# Edits to a minibinder against the KaiA C-terminal domain

The target was the C-terminal domain of the circadian clock protein KaiA from Thermosynechococcus vestitus.

Target sequence: DTAFFFRRMSPADKRKLLDELRSIYRTIVLEYFNTDAKVNERIDEFVSKAFFADISVSQVLEIHVELMDTFSKQLKLEGRSEDILLDYRLTLIDVIAHLCEMYRRSIPR

Starting binder: MSIKSKEDALAFIEEKTDKHRERYGDFNDEARDALIRDIKEIAGDDATVYLLFVKGFELLLNNR

A model of the two together, with the target as the first chain:
Amino acid sequence: DTAFFFRRMSPADKRKLLDELRSIYRTIVLEYFNTDAKVNERIDEFVSKAFFADISVSQVLEIHVELMDTFSKQLKLEGRSEDILLDYRLTLIDVIAHLCEMYRRSIPR
Amino acid sequence: MSIKSKEDALAFIEEKTDKHRERYGDFNDEARDALIRDIKEIAGDDATVYLLFVKGFELLLNNR
């Protein structure tokens, strides 16, 4: 039964899932370079939800781009450098690598 | 290795993951950390190269 997969969800359920994923992803980004943060737990939470709902790499990229656009506007309003946003591309790659690992472990090679 | 396309990125990802899987039987956290570091060294500040790696991962999943 695949009724809970993202593409088969009602519009309201899709929005709720994406809002949850956006919230977790924001936390991952904010904690990624913090040496005391338990960011791997947040990454596991994100990719588990994404994997369970069959969320694509493209959807993860869209979530990232939305957040970077939001941060860019905030930094510009504050007159601050946007260089930190370049570092978050590593965060994106790390999350995607975790997601790929989860998919590959569920399908033996 | 020069990354000029998503296919170049896929080949790089496959080489690293296949080599690690061959040696250790799995693609684990240690292999992931090493791959991320390699990607950073290759891409540097080049946004296009990071995007090619994202697309390479996408191809990896689509071809599984």
């Amino acid at each position: 039964d695949t009724a809970f997969f993202f593409r088969r969800m009602s519009p309201a359920d899709k929005r709720k899932l994406l809002d949850e994923l956006r919230s977790i992803y924001r936390t991952i980004v904010l904690e990624y370079f913090n040496t005391d943060a338990k960011v791997n737990e947040r990454i596991d939470e994100f990719v588990s939800k994404a994997f369970f709902a069959d969320i694509s790499v493209s959807q993860v990229l869209e979530i990232h781009v939305e957040l970077m656009d939001t941060f860019s506007k905030q930094l510009k309003l504050e007159g601050r450098s946007e260089d930190i946003l370049l570092d978050y591309r590593l965060t994106l790659i790390d999350v995607i690598a975790h997601l790929c690992e989860m998919y590959r472990r569920s399908i033996p090679r | 290795m020069s990354i000029k396309s998503k296919e170049d990125a896929l080949a790089f990802i496959e080489e690293k993951t296949d080599k690690h899987r061959e040696r250790y039987g799995d693609f684990n956290d240690e292999a992931r950390d090493a791959l991320i570091r390699d990607i950073k060294e290759i891409a540097g500040d080049d946004a296009t190269v990071y995007l090619l790696f994202v697309k390479g991962f996408e191809l990896l999943l689509n071809n599984r």

All structures and binding outcomes here were computed predictions, not measurements.

## Variant 1: I36→F

Binder I36, in helix 2, sat against target I93 and D94. With I36→F, the target was predicted to be held far more weakly. The complex could not be modelled reliably, but a rigid ring was plausibly too bulky for this spot.

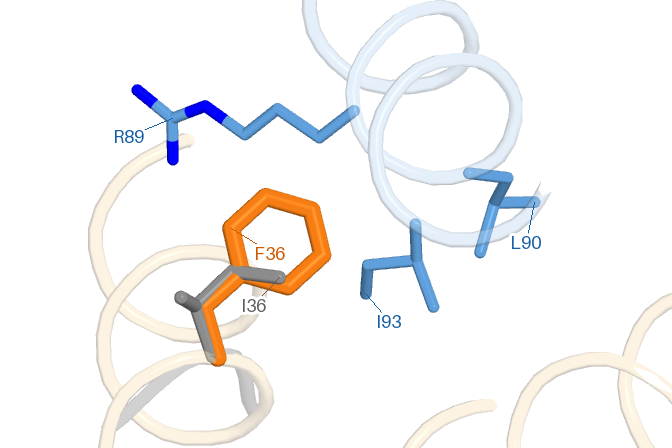
I36→F near target R89, L90 and I93, with the old binder overlaid on the new pose (old side chain gray, new one orange, target residues blue). The close-ups each come from a single predicted structure, whose polar contacts are dashed; the discussion ignores those that don't recur across predictions.

## Variant 2: A47→Y

Binder A47, in helix 3, only grazed target R89. A47→Y rendered the binder less potent in predicted binding than the working design. The tyrosine lay against R89, but binder R32 lost contacts with target A97 and H98, and binder Y50 lost target L90. Accommodating the ring may have shifted the binder.

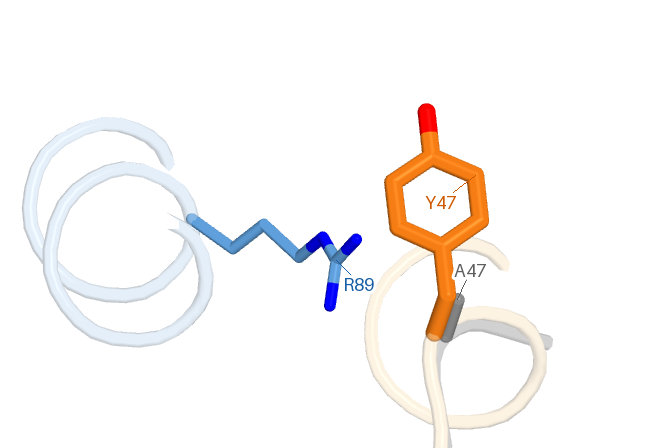
A47→Y beside target R89.

## Variant 3: L60→G

Binder L60, in helix 3, rested on target R104. The computed outcome of L60→G for engagement of the target was a large loss. No dependable binding geometry emerged. Glycine removes a hydrophobic side chain and favors helices poorly, so both packing and fold may have suffered.

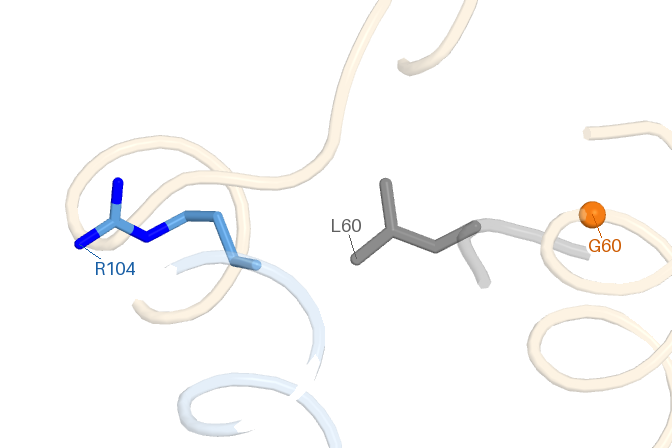
L60→G beside target R104.

## Variant 4: I36→V + Y50→W + L60→G + L61→Y

Binder I36 touched target I93 and D94. Along binder helix 3, Y50 met target R89 and L90, L60 met R104, and L61 met C100 and Y103. What these edits did, basically, was sharply reduce predicted binding. The binder's placement was too uncertain to interpret, though L60→G, damaging alone, could have been explanation enough.

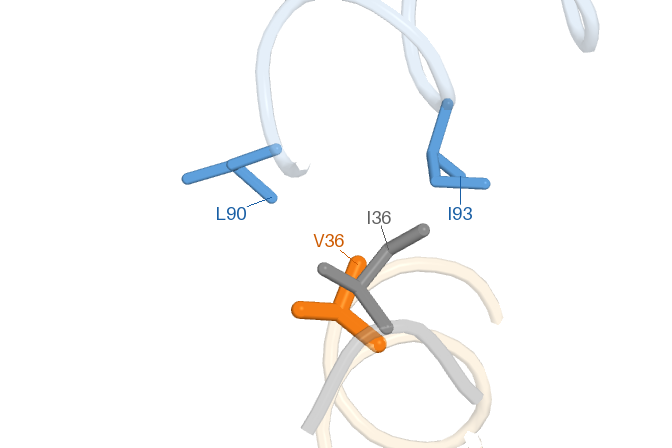
I36→V near target L90 and I93, with the old binder overlaid on the new pose.

## Variant 5: E58→Y

Binder E58, in helix 3, leaned on target V57 and hydrogen-bonded to target S58. With E58→Y, the expected hold on the target was far weaker. There was no trustworthy pose to inspect. Perhaps a stiff aromatic side chain could not reproduce the flexible glutamate's hydrogen bond.

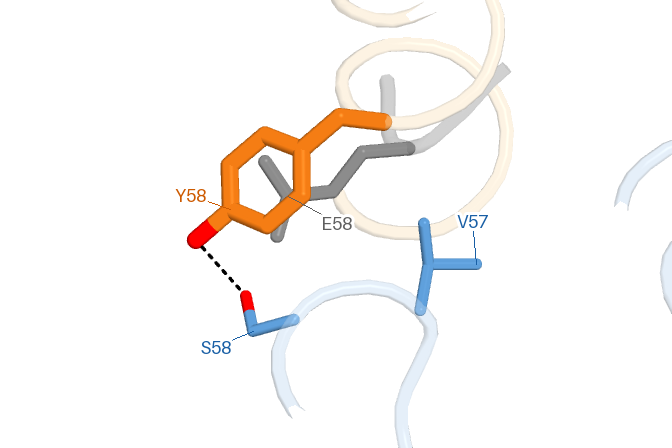
E58→Y with target V57 and S58.

## Variant 6: D29→Y + R32→Y + K40→H + L51→I

In binder helix 2, D29 had no stable partner, R32 lay against target A97 and H98 with a hydrogen bond to the latter, and K40 touched target L90. Binder L51, in helix 3, brushed target L61. Together the edits made the binder less potent in modelled binding.

Binder Y29 hydrogen-bonded to target D44 and touched H98, while binder Y32 bonded to the backbone of target A97 and covered A97, H98 and E101. Binder H40 kept target L90, and I51 had no lasting contact. These contacts did not explain the loss, although removing two positive charges might have mattered.

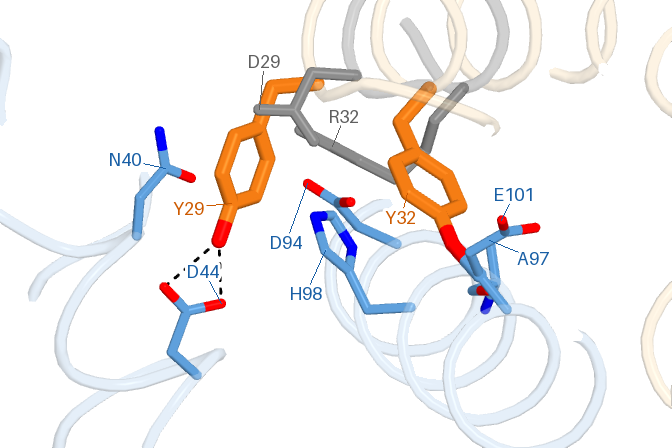
R32→Y and D29→Y among target N40, D44, D94, A97, H98 and E101.

## Variant 7: N63→Y

Binder N63, at the end of helix 3, made no consistent target contact. The predicted outcome of N63→Y was essentially no change, and the edit was not kept. Backbone hydrogen bonds appeared elsewhere, but the tyrosine found no partner, suggesting that this position lay outside the interface.

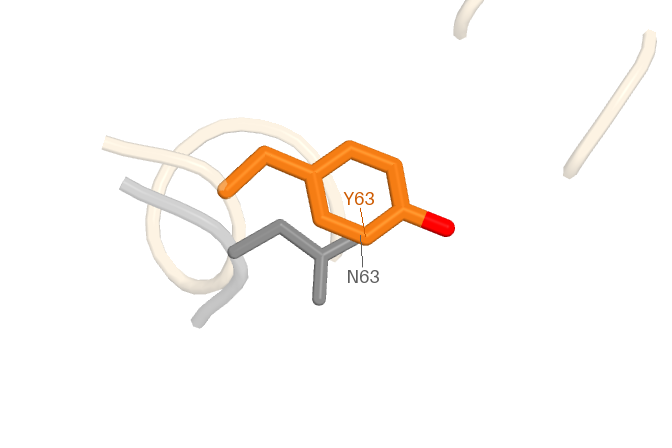
N63→Y, with no target residue near enough to draw.

## Variant 8: I36→V + A47→D + F53→I + L61→M

Binder I36 contacted target I93 and D94. In binder helix 3, A47 and F53 only skimmed target R89 and I93 respectively, while L61 sat on target C100 and Y103. What this set did was greatly boost predicted binding, and it became the working design.

Binder D47 formed a salt bridge with target R89, and I53 settled onto target I93. Binder V36 touched target L90 and D94, and M61 added target V57 to leucine's contacts. A complementary charge and better-fitting aliphatic side chains probably helped, but no edit was tested alone.

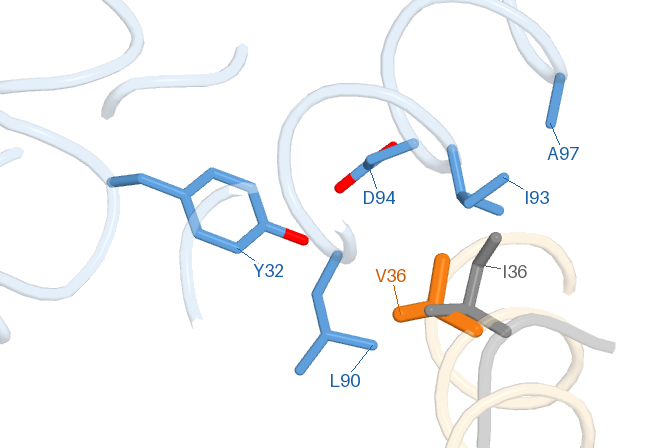
I36→V among target Y32, L90, I93, D94 and A97.

## Variant 9: G44→D + D46→Q + D47→Q + V54→L

Binder loop residues G44 and D46 lightly touched target R89, D47 formed the salt bridge to it, and V54 in helix 3 contacted target I96. With these edits, the target was predicted to be held far more weakly. No reliable arrangement was found. Possible causes included losing the charge pair, straining the loop by replacing glycine, and crowding at position 54.

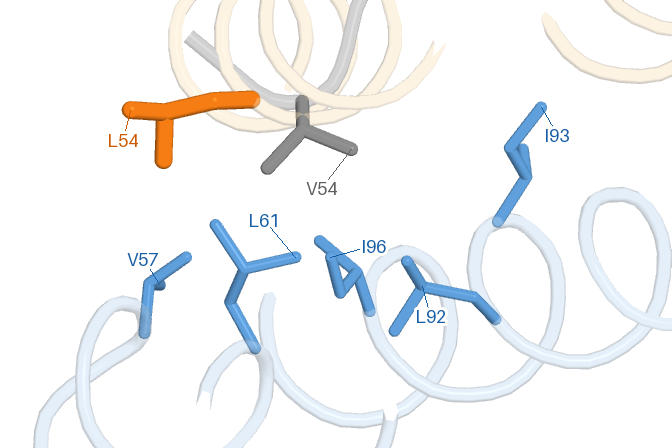
V54→L among target V57, L61, L92, I93 and I96.

## Variant 10: I39→V

Binder I39, in helix 2, rested against target I93. I39→V rendered the binder slightly more potent in predicted binding and was carried forward. Valine kept the I93 contact, and binder V54 gained one with target L61. Trimming one carbon may have let the helices seat a little better.

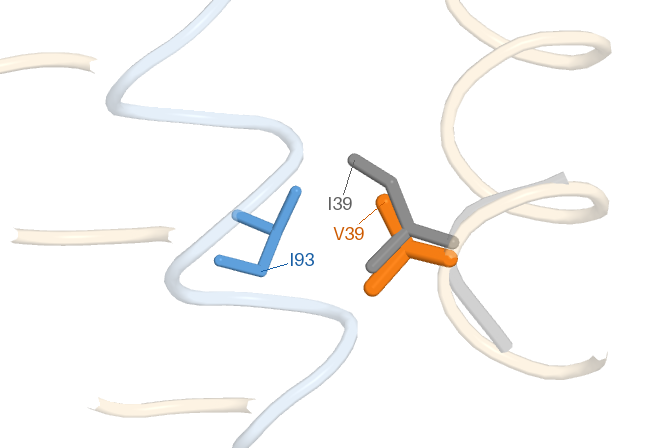
I39→V beside target I93.

## Variant 11: T17→I + V39→I + D47→P + M61→F

Binder T17, in helix 1, had no regular target contact. Binder V39 touched target I93, D47 paired with target R89, and M61 lay on target V57, C100 and Y103. The computed outcome for engagement was a large loss.

Binder I17 grazed target E101 and R104, I39 kept I93, and P47 gave up the salt bridge. Binder F61 spread over target I55, S56, V57, L99 and C100. Meanwhile binder V36 lost target L90 and I53 lost I93, so disturbed central packing may have contributed, though no single edit could be blamed.

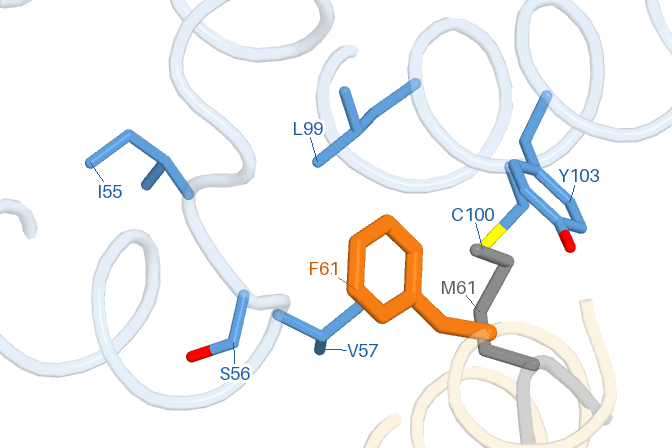
M61→F among target I55, S56, V57, L99, C100 and Y103.

## Variant 12: D29→Y

Binder D29 made glancing contact with target N40 and H98. What D29→Y did, basically, was leave predicted binding as it was, so it was set aside. The tyrosine lay against target N40 and D44 and hydrogen-bonded to D44, while binder R32 gained a salt bridge with target D94. Why these additions brought no benefit was unclear.

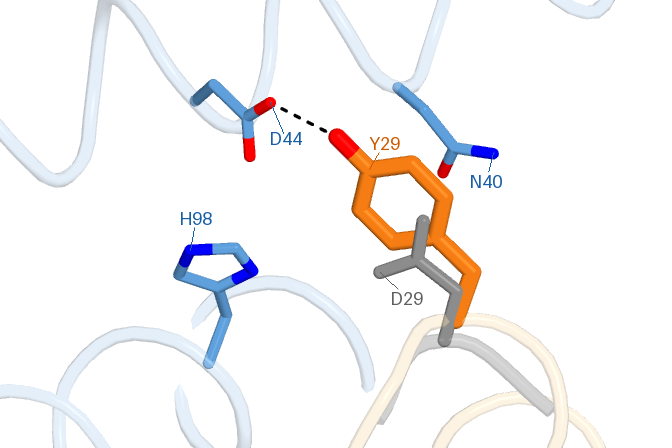
D29→Y with target N40, D44 and H98.

## Variant 13: D47→P + Y50→W + K55→E + M61→F

In binder helix 3, D47 paired with target R89, Y50 covered R89 and L90, K55 had no steady partner, and M61 touched target V57, C100 and Y103. With these edits, the target was expected to be held about equally tightly, and the working design stayed.

Binder P47 and E55 made no stable contact, W50 added target I93, and F61 met target S56, V57 and L99. Salt bridges to target R89 and R105 disappeared, while binder R32 gained one with target D94. Gains may have offset losses, and the R89 bridge appeared dispensable in this combination.

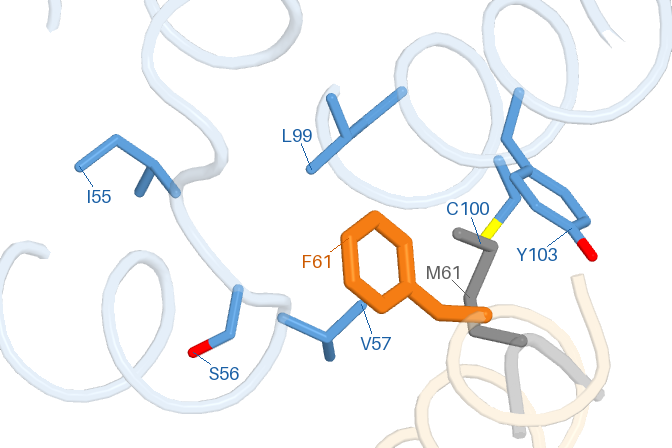
M61→F with target I55, S56, V57, L99, C100 and Y103.

## Variant 14: D33→R

Binder D33, in helix 2, placed its negative charge near that of target D94. D33→R made the binder slightly more potent in modelled binding and joined the working design.

The arginine formed a salt bridge with target D94, hydrogen-bonded to target N40 and lay against target Y32. Binder R32 also paired with D94, while losing its hydrogen bond to target H98. Turning repulsion into attraction was the likely benefit.

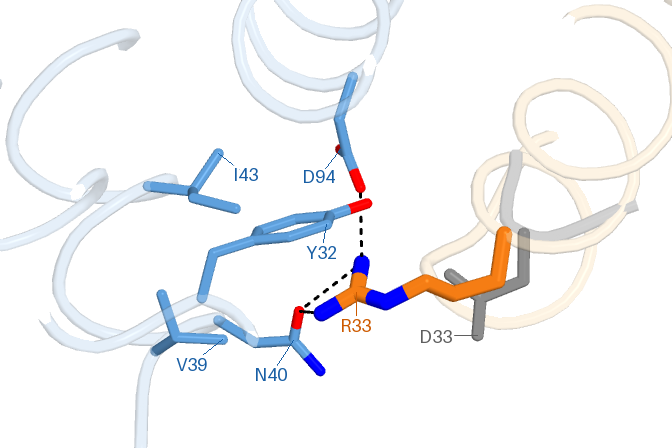
D33→R among target Y32, V39, N40, I43 and D94.

## Variant 15: R32→N

Binder R32 now held target D94 through a salt bridge and a bond to its backbone, and also touched A97 and H98. The predicted outcome of R32→N was no real change, so arginine stayed. Asparagine kept the backbone bond and hydrogen-bonded to the D94 side chain and H98. With binder R33 already beside D94, a neutral polar residue apparently sufficed.

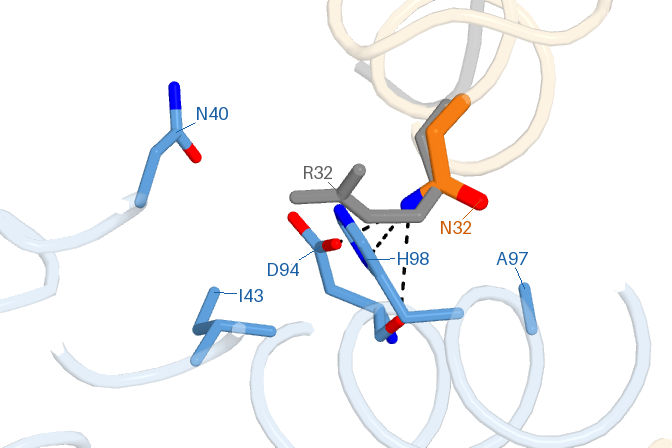
R32→N among target N40, I43, D94, A97 and H98.

## Variant 16: E14→K + R33→E + Y50→W + G56→A

Binder E14 in helix 1 and G56 in helix 3 lacked steady target contacts. Binder R33 engaged target Y32, N40 and D94, and Y50 covered target R89 and L90. What these edits did was reduce predicted binding.

Binder K14 and A56 found no partners, and E33 merely brushed target N40. Binder W50 reached target I93, while I53 lost it. Putting an acid back near target D94 was a plausible cause, though it was not isolated here.

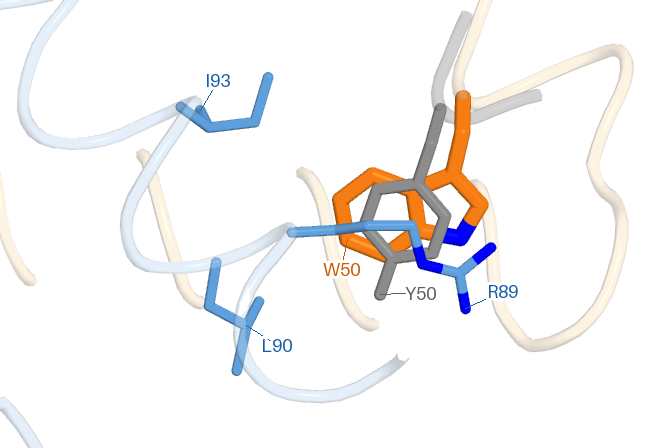
Y50→W with target R89, L90 and I93.

## Variant 17: F12→Y + V39→I + Y50→W + M61→Y

Binder F12, in helix 1, had no persistent target contact. Binder V39 met target I93, Y50 met R89 and L90, and M61 met C100 and Y103. With these edits, the predicted hold on the target was slightly weaker.

Binder Y12 stayed unengaged, I39 kept I93, and W50 traded target L90 for I93. Binder Y61 hydrogen-bonded to target D54 and touched S56, V57 and Y103, but left C100. Undoing I39→V might have accounted for a loss this small.

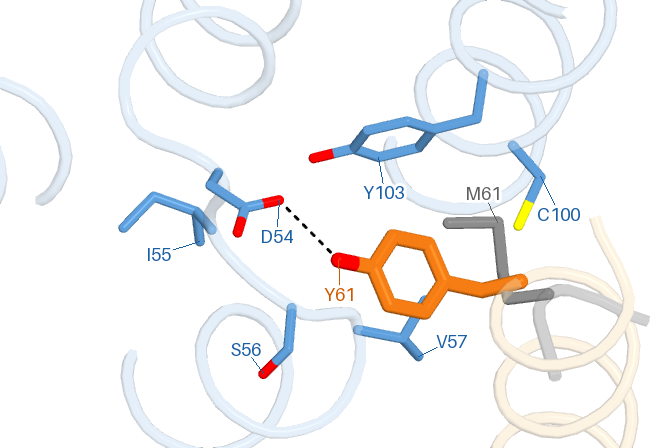
M61→Y among target D54, I55, S56, V57, C100 and Y103.

## Variant 18: R64→Y

Binder R64, the C-terminal residue, rested on target I107. R64→Y left the binder about equally potent in predicted binding and was not kept. Tyrosine touched target Y103 and R104 as well as I107, but extra packing at a probably mobile chain end may have been worth little.

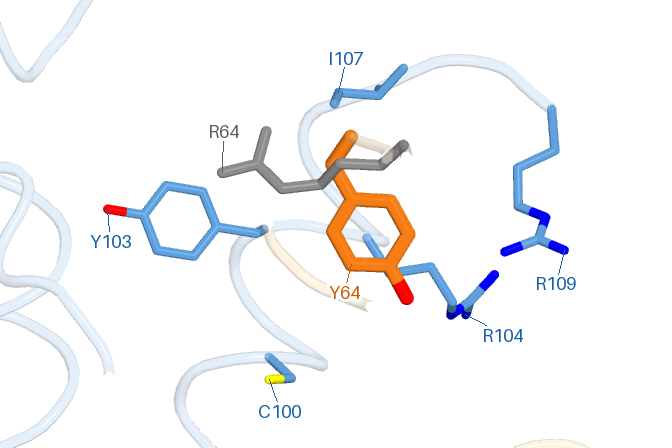
R64→Y among target C100, Y103, R104, I107 and R109.

## The final design

The best design was variant 14, carrying D33→R + I36→V + I39→V + A47→D + F53→I + L61→M. Its predicted binding was far better than the start's, and its interface was modelled with confidence.

Final binder: MSIKSKEDALAFIEEKTDKHRERYGDFNDEARRALVRDVKEIAGDDDTVYLLIVKGFELLMNNR

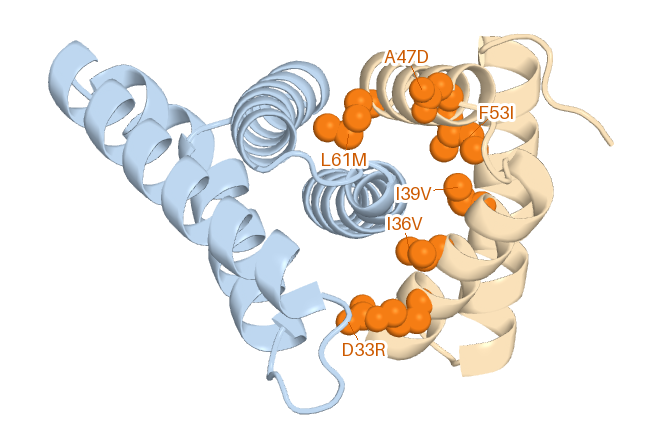
The final complex, with the target pale blue, the binder pale orange and side chains that differ from the start as orange spheres.

## What KaiA wanted from a binder

The predictions favored hydrophobic packing from binder helices 2 and 3 along target L90, I93, I96, A97, C100 and Y103. The best design used compact aliphatic residues at V36, V39, I53 and V54, aromatics at Y50 and F57, and flexible M61. The edits at 36, 47, 53 and 61 earned their support only as a group.

Around that patch, the predictions favored complementary charges: binder arginine at 33 for target D94 and, less certainly, aspartate at 47 for target R89. Binder D26 also paired with target R105, and binder position 32 accepted arginine or asparagine. Binder E58 and L60 were best retained, although each faced only one alternative.

The clearest things to avoid in the binder were phenylalanine at 36, tyrosine at 47 or 58, and glycine at 60, with a milder warning against an acid at 33. Tryptophan at 50 and aromatics at 61 appeared in no improved combination, and tyrosine alone at 29, 63 or 64 brought no predicted gain, even where it added contacts.